The target is the bacterial addiction module toxin RelE.

Target sequence: MDIRFSKTAMRALLRSNKRVLIRQKIEELAHDPGSLAANMKRLQGRPEYRVRVQDWRVIFRIEQNILWIDDIAPRGSAYEVNP

Starting nanobody (VHH) sequence: EVQLVESGGGVVQPGGSLRLSCAASGFTFNDDISYWYRQAAGIERELIASIEGGGIAQYVDSVKGRFTISRDNSENTMYLQMNSLRAEDTGLYYCARNGPDEADPGYYGVYWGQGTLVTVSS

Predicted structure:
């Protein structure tokens, strides 16, 4: 599955001390989204999902067989999940 | 067009060294992230190292202390110095980088080289 990063997500990757780990999990998600299902939740009122990577959260959508990485944020960011 | 061309692969004995190069063309920027991946036969590609425009490198544990990623912005070239090579380092080595997506300008895609083969055998 092709991967796309927003400008916001790219800036977060550039600054993250866990850049390699985050990128590895994004590759894993692109290969098999089901492999990370236990760490995934849908954001409340939004089409995006959140997956946990240690102290980081990856915000993404899968549309037309493309993995869209919309944001990468540290734990405690204001991303809410659906119940 | 962004193009990435790897070179420097070859056959070496365990404990040997190789230096891989990745020449980029068609695009130059100072704050992009560049990567080295490797792929052994029958296994998914594995990210092993990354470097950003400020020169800060990160590595996976399996290569830390043995491999060094670097970049020469004046040559638009990225390098991977591989020391203390082991048989398990055998594989096809790819460079990759993020770059603007033509179809979706608010997003960045991933551009890949064709790979250079490294064989570590006694």
């Amino acid at each position: 599955m092709d991967i796309r990063f927003s400008k916001t997500a790219m800036r977060a990757l550039l600054r993250s001390n866990k850049r390699v780990l985050i990128r590895q999990k994004i590759e894993e998600l692109a290969h098999d989204p089901g492999s990370l299902a236990a760490n995934m939740k849908r954001l409340q009122g939004r089409p995006e999902y959140r997956v946990r990577v240690q102290d980081w959260r990856v915000i993404f959508r899968i549309e037309q067989n493309i993995l869209w990485i919309d944001d990468i944020a540290p734990r405690g960011s204001a991303y809410e999940v659906n119940p | 067009e962004v193009q990435l061309v790897e070179s420097g692969g070859g056959v070496v004995q365990p404990g040997g060294s190789l230096r891989l190069s990745c020449a980029a063309s068609g695009f130059t920027f100072n704050d992009d992230i560049s990567y080295w991946y490797r792929q052994a036969a029958g296994i998914e590609r594995e990210l092993i190292a990354s470097i950003e425009g400020g020169g800060i490198a990160q590595y996976v544990d399996s290569v830390k202390g043995r491999f060094t990623i670097s970049r020469d912005n004046s040559e638009n070239t990225m390098y991977l110095q591989m020391n203390s090579l082991r048989a398990e380092d055998t594989g096809l080595y790819y460079c990759a980088r993020n770059g603007p997506d033509e179809a979706d300008p608010g997003y960045y895609g991933v551009y890949w080289g064709q790979g250079t083969l490294v064989t570590v055998s006694s």

Every structure and binding outcome here was predicted from models of the complex, and none was measured.

The first candidate combined I51L with Y108R and scored below the starting nanobody, which remained the parent. The binder's Ile51 had only grazed target Arg19, whereas Tyr108 had rested against target Lys7 and Met10 and paired its backbone with that of Phe5. The variant could not be placed reliably, so losing the aromatic ring is only a plausible cause.

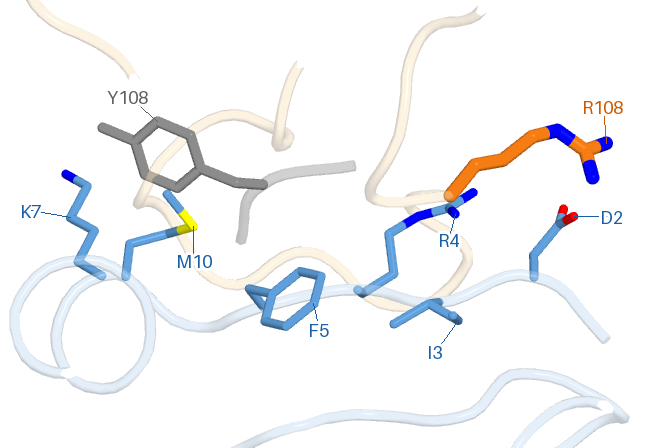
Y108R is overlaid on the parent's pose, with the old side chain gray, the new one orange and target residues, including Phe5, Lys7 and Met10, blue. Dashes in these pictures mark polar contacts in a single prediction; the text goes by what most predictions agree on, which may be fewer bonds.

E52T with I56S was predicted to strengthen binding greatly, and this candidate became the parent. In CDR2, Glu52 had packed against target Arg19, while Thr52 reached Leu14 as well. Ser56 kept the backbone hydrogen bond that Ile56 had made to Arg19. Threonine's methyl group may suit the nonpolar Leu14, and serine may sit more easily beside arginine, but their contributions were not separated.

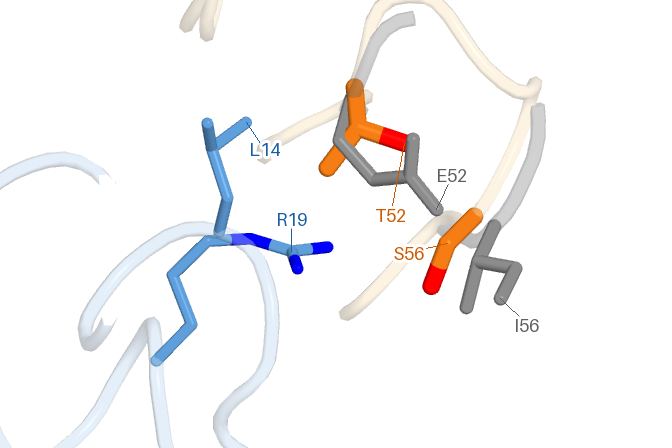
E52T and I56S are shown with target Leu14 and Arg19.

The calculation disfavored the next pair, T52P and P105L. Pro52 touched target Leu14 and Arg19 just as threonine had, and binder position 105 made no lasting contact with either side chain. The contacts do not explain the result, though adding one proline and removing another could alter the shape of the loops.

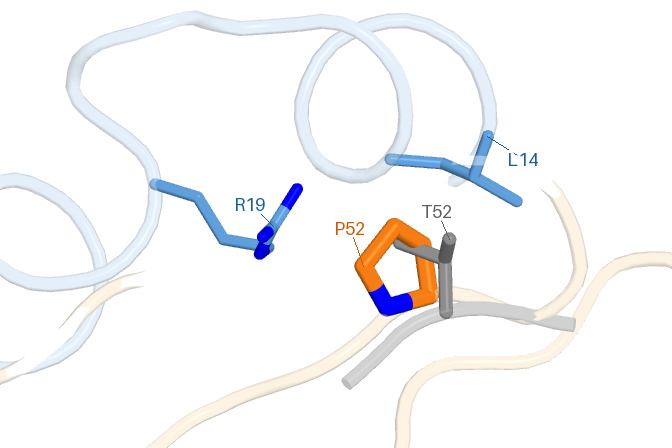
T52P appears beside target Leu14 and Arg19.

S50Y plus T52W scored far below the parent. The binder's Ser50 had hydrogen-bonded to target Arg19, with Thr52 against Leu14 and Arg19. No trustworthy pose emerged for the variant, but two large aromatics probably crowded a space that had held small residues.

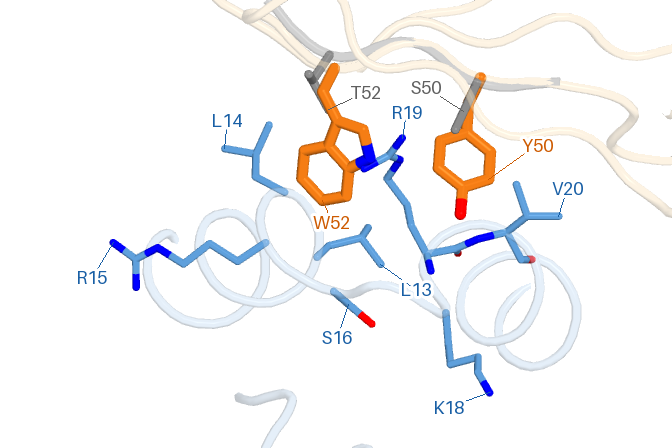
S50Y and T52W are overlaid on the parent's pose near target Leu13, Leu14, Arg19 and Val20.

On its own, D104N was predicted to improve binding, and it was carried forward. This CDR3 residue lay against target Trp68 before and after, so no new contact accounts for the gain. Asparagine has nearly the shape of aspartate without the charge, which may make it less costly to shield from water beside an aromatic ring.

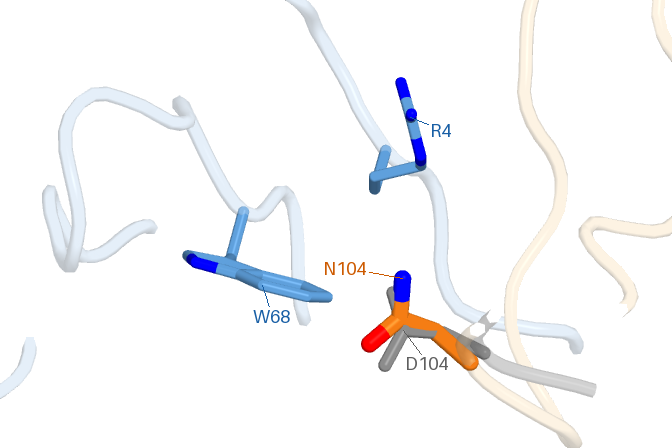
D104N is shown with target Arg4 and Trp68.

A candidate with I51L and Y107F scored about level with the parent and was not kept. Leu51 had no persistent target contact. Phe107 still packed against target Arg4, Phe5, Ser6 and Trp68 but lost tyrosine's hydrogen bonds to Arg61 and Asp70, while binder Ser56 gained one to target Arg19. The ring therefore seems to matter more than the hydroxyl, unless the other changes masked a loss.

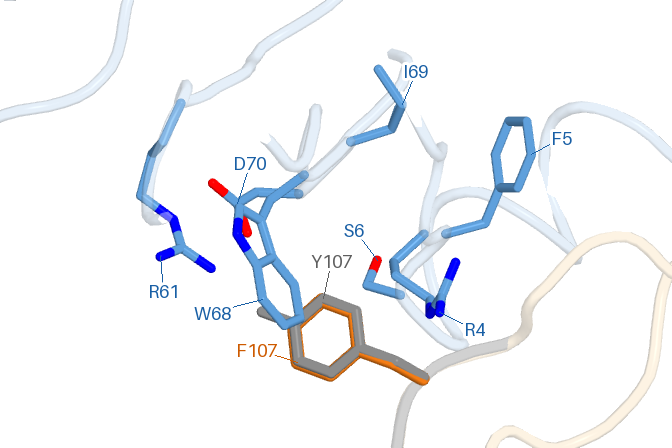
Y107F sits among target Arg4, Phe5, Ser6, Arg61, Trp68 and Asp70.

D32K together with S56I was predicted to be very damaging. Binder position 32 gave up a marginal contact with target Leu14, and the neighboring Ile33 lost its packing against target Met10. The restored Ile56 kept the backbone hydrogen bond to target Arg19. This fits a preference for serine at 56, although the charge reversal in CDR1 could also be responsible.

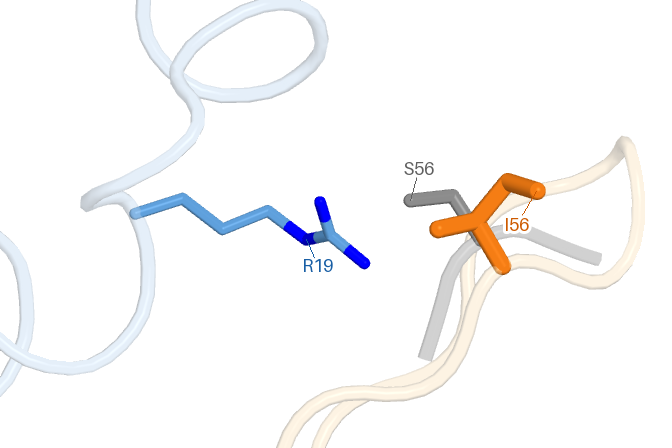
S56I is shown next to target Arg19.

Pairing Q58S with G106D was predicted to weaken binding. The binder's Gln58 had hydrogen-bonded to the target backbone at Ser16, Arg19 and Val20, whereas the shorter serine bonded only to Arg19 and touched Val20. Gly106 had made a backbone hydrogen bond with target Lys7, which Asp106 merely brushed. Either loss could matter, and a new bond from binder Ser56 to Arg19 evidently did not compensate.

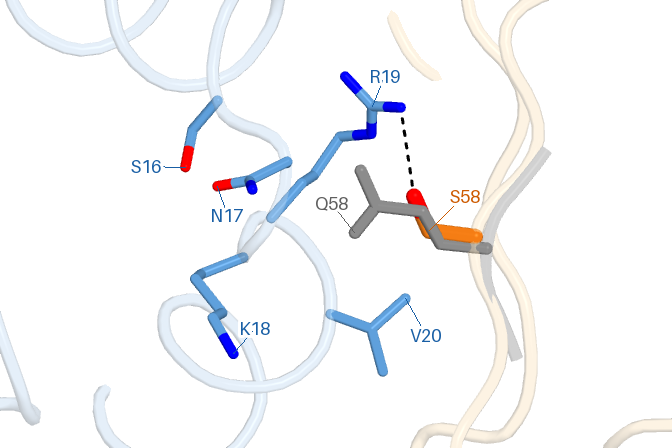
Q58S appears alongside the target stretch from Ser16 to Val20.

The candidate carrying I33F and Y108F scored below the parent. Ile33 in CDR1 had contacted target Met10, Leu13, Leu14 and Arg19, and phenylalanine kept all but Arg19. Phe108 reproduced the tyrosine's contacts. That points tentatively to a poorer fit at 33, though a role for the missing hydroxyl at 108 cannot be excluded.

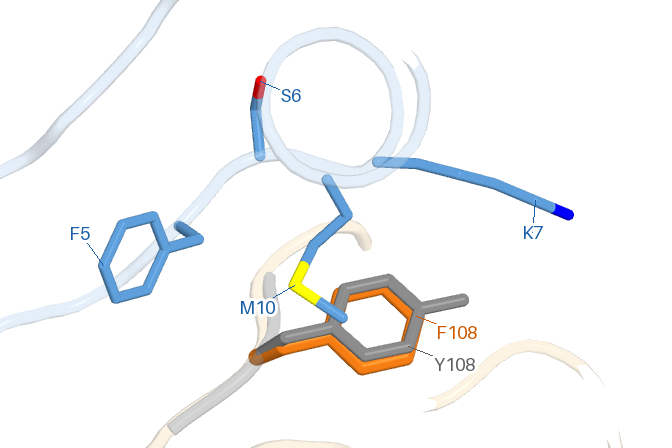
Y108F is shown with target Phe5, Ser6, Lys7 and Met10.

I33N alone was predicted to impair binding. Asparagine still touched target Leu14 and formed a hydrogen bond to Arg19, but it no longer packed against Met10 or Leu13. New hydrogen bonds also linked binder Tyr35 to target Arg23 and binder Gln58 to the backbone of target Asn17. Apparently these polar gains could not replace a hydrophobic side chain on the nonpolar face of the target helix.

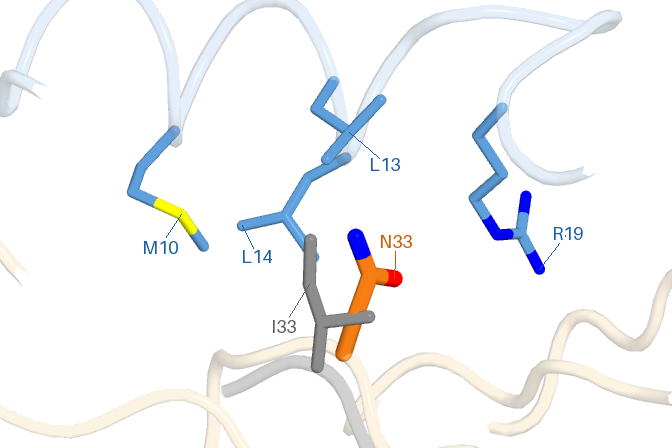
I33N faces target Met10, Leu13, Leu14 and Arg19.

Y35G with Y108A was disfavored by the calculation. Gly35 lost the tyrosine's packing against target Arg23. Ala108 retained the backbone bond to target Phe5 and the contact with Met10, but no longer reached Lys7. Binder Leu47, Gln58 and Asn98 picked up contacts elsewhere, which seemingly did not offset the removal of both rings.

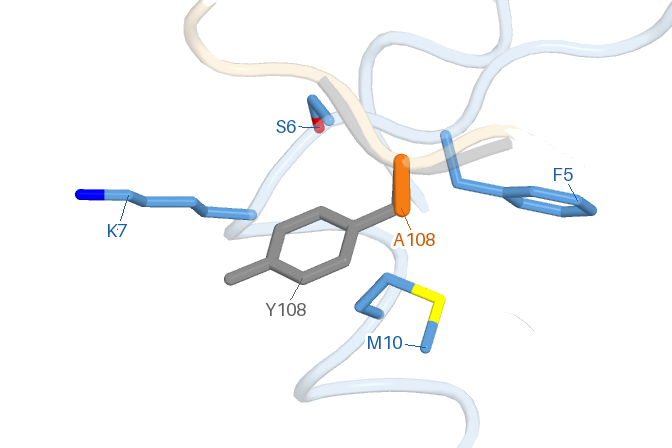
Y108A is drawn with target Phe5, Ser6, Lys7 and Met10.

Next came S50R and T52I, which together were predicted to weaken binding sharply. In the parent, Ser50 bonded to target Arg19 and Thr52 lay against Leu14, but the variant's placement was too uncertain to assign contacts. A long, positively charged side chain beside Arg19 could cause both crowding and repulsion. The effect of isoleucine alone remained unknown.

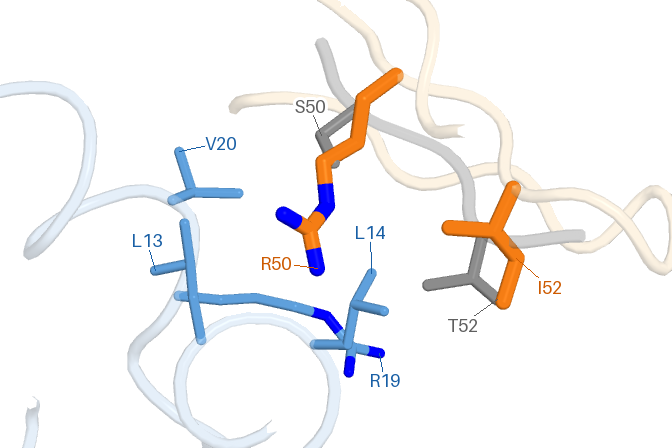
S50R and T52I are shown with target Leu13, Leu14, Arg19 and Val20.

The combination of D31F and V110T was predicted to be advantageous and became the new parent. Val110 in CDR3 had only skimmed target Ile3, Phe5 and Arg23, whereas the similarly sized threonine hydrogen-bonded to Arg23. Phe31 lost the contact that Asp31 had made with target Leu14, and binder Gln58 gained packing against target Asn17. The new hydroxyl is an appealing explanation, but neither mutation was tried alone.

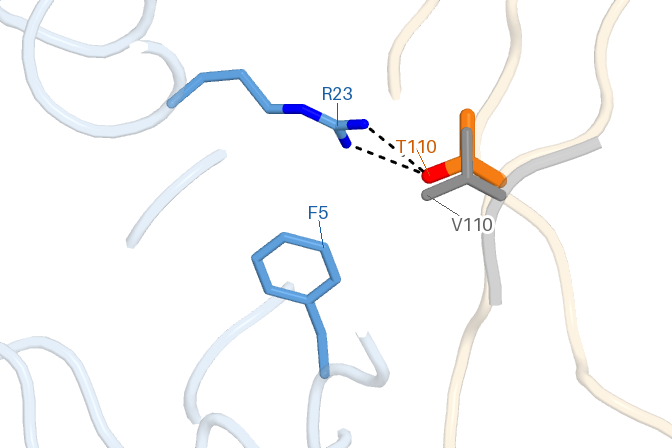
V110T appears with target Phe5 and Arg23.

Q58Y and Y107P together scored far below that parent. They removed the glutamine that bonded to the target backbone at Ser16, Asn17, Arg19 and Val20, along with the ring that lay against target Arg4, Phe5, Ser6 and Trp68. The model gave no dependable arrangement, so disruption of both patches is an inference.

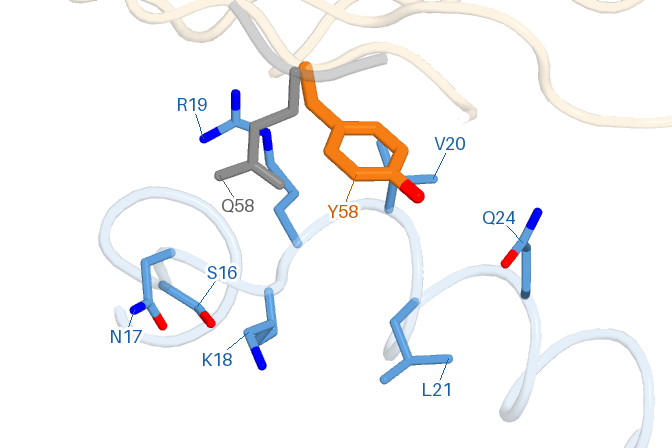
Q58Y is overlaid on the parent's pose near target Ser16 through Leu21 and Gln24.

The calculation strongly disfavored Q58E with Y108K, and the variant's contacts could not be established. Glutamate lacks the amide group through which Gln58 could donate hydrogen bonds to the target backbone. Lysine at 108 would replace a ring with a positive charge near target Lys7. Either could have contributed.

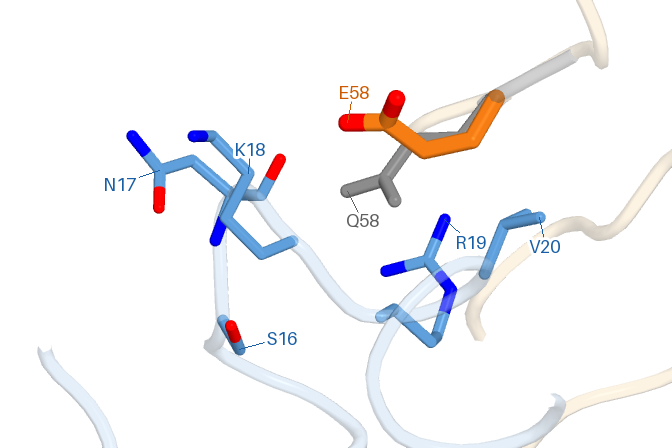
Q58E is overlaid on the parent's pose beside target Ser16 through Val20.

I33N combined with Y108L was predicted to impair binding severely. Both original binder residues had packed against target Met10, and the variant had no well-defined pose. Since I33N had already been disfavored in an earlier parent, the drop cannot be assigned to leucine alone.

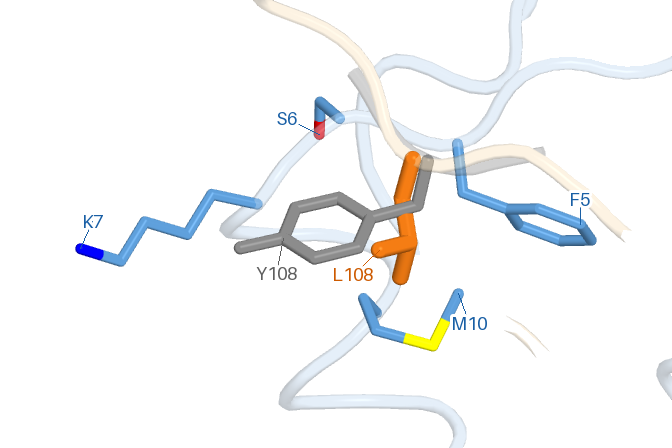
Y108L is overlaid on the parent's pose with target Phe5, Ser6, Lys7 and Met10.

The best design overall carried D31F, E52T, I56S, D104N and V110T. It scored far above the starting nanobody, and its interface was modeled with confidence.

Final sequence: EVQLVESGGGVVQPGGSLRLSCAASGFTFNFDISYWYRQAAGIERELIASITGGGSAQYVDSVKGRFTISRDNSENTMYLQMNSLRAEDTGLYYCARNGPDEANPGYYGTYWGQGTLVTVSS

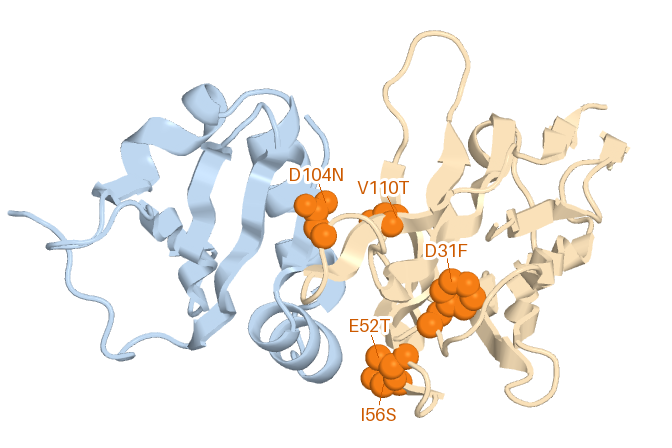
The whole final complex is shown with the target pale blue, the binder pale orange and the side chains that differ from the start as orange spheres.

Against RelE, the predictions favor a branched hydrophobic residue such as isoleucine at binder position 33, covering target Met10, Leu13 and Leu14. Around target Leu14 and Arg19 they favor small polar residues in CDR2, namely Ser50, Thr52 and Ser56, with Gln58 reaching the target backbone. Further along the helix, binder Tyr35 and Thr110 meet target Arg23. The framework residues Tyr37, Glu44 and Leu47 extend the modeled interface from target Val20 to His31, though they were never varied.

In CDR3, the predictions favor neutral Asn104 beside target Trp68 and aromatic rings at 107 and 108, along the target's Arg4 to Ser6 strand and the start of the helix. The hydroxyl at 107 appeared dispensable, and the unchanged Asp101 formed a salt bridge with target Arg4.

The clearest thing to avoid is a polar residue like asparagine at 33. Bulky residues at 50 and 52, proline at 52 or 107, isoleucine at 56, and replacements for Tyr35, Gln58, Gly106 or Tyr108 all appeared in disfavored candidates. Each came with a second mutation, so their individual predicted costs are less certain.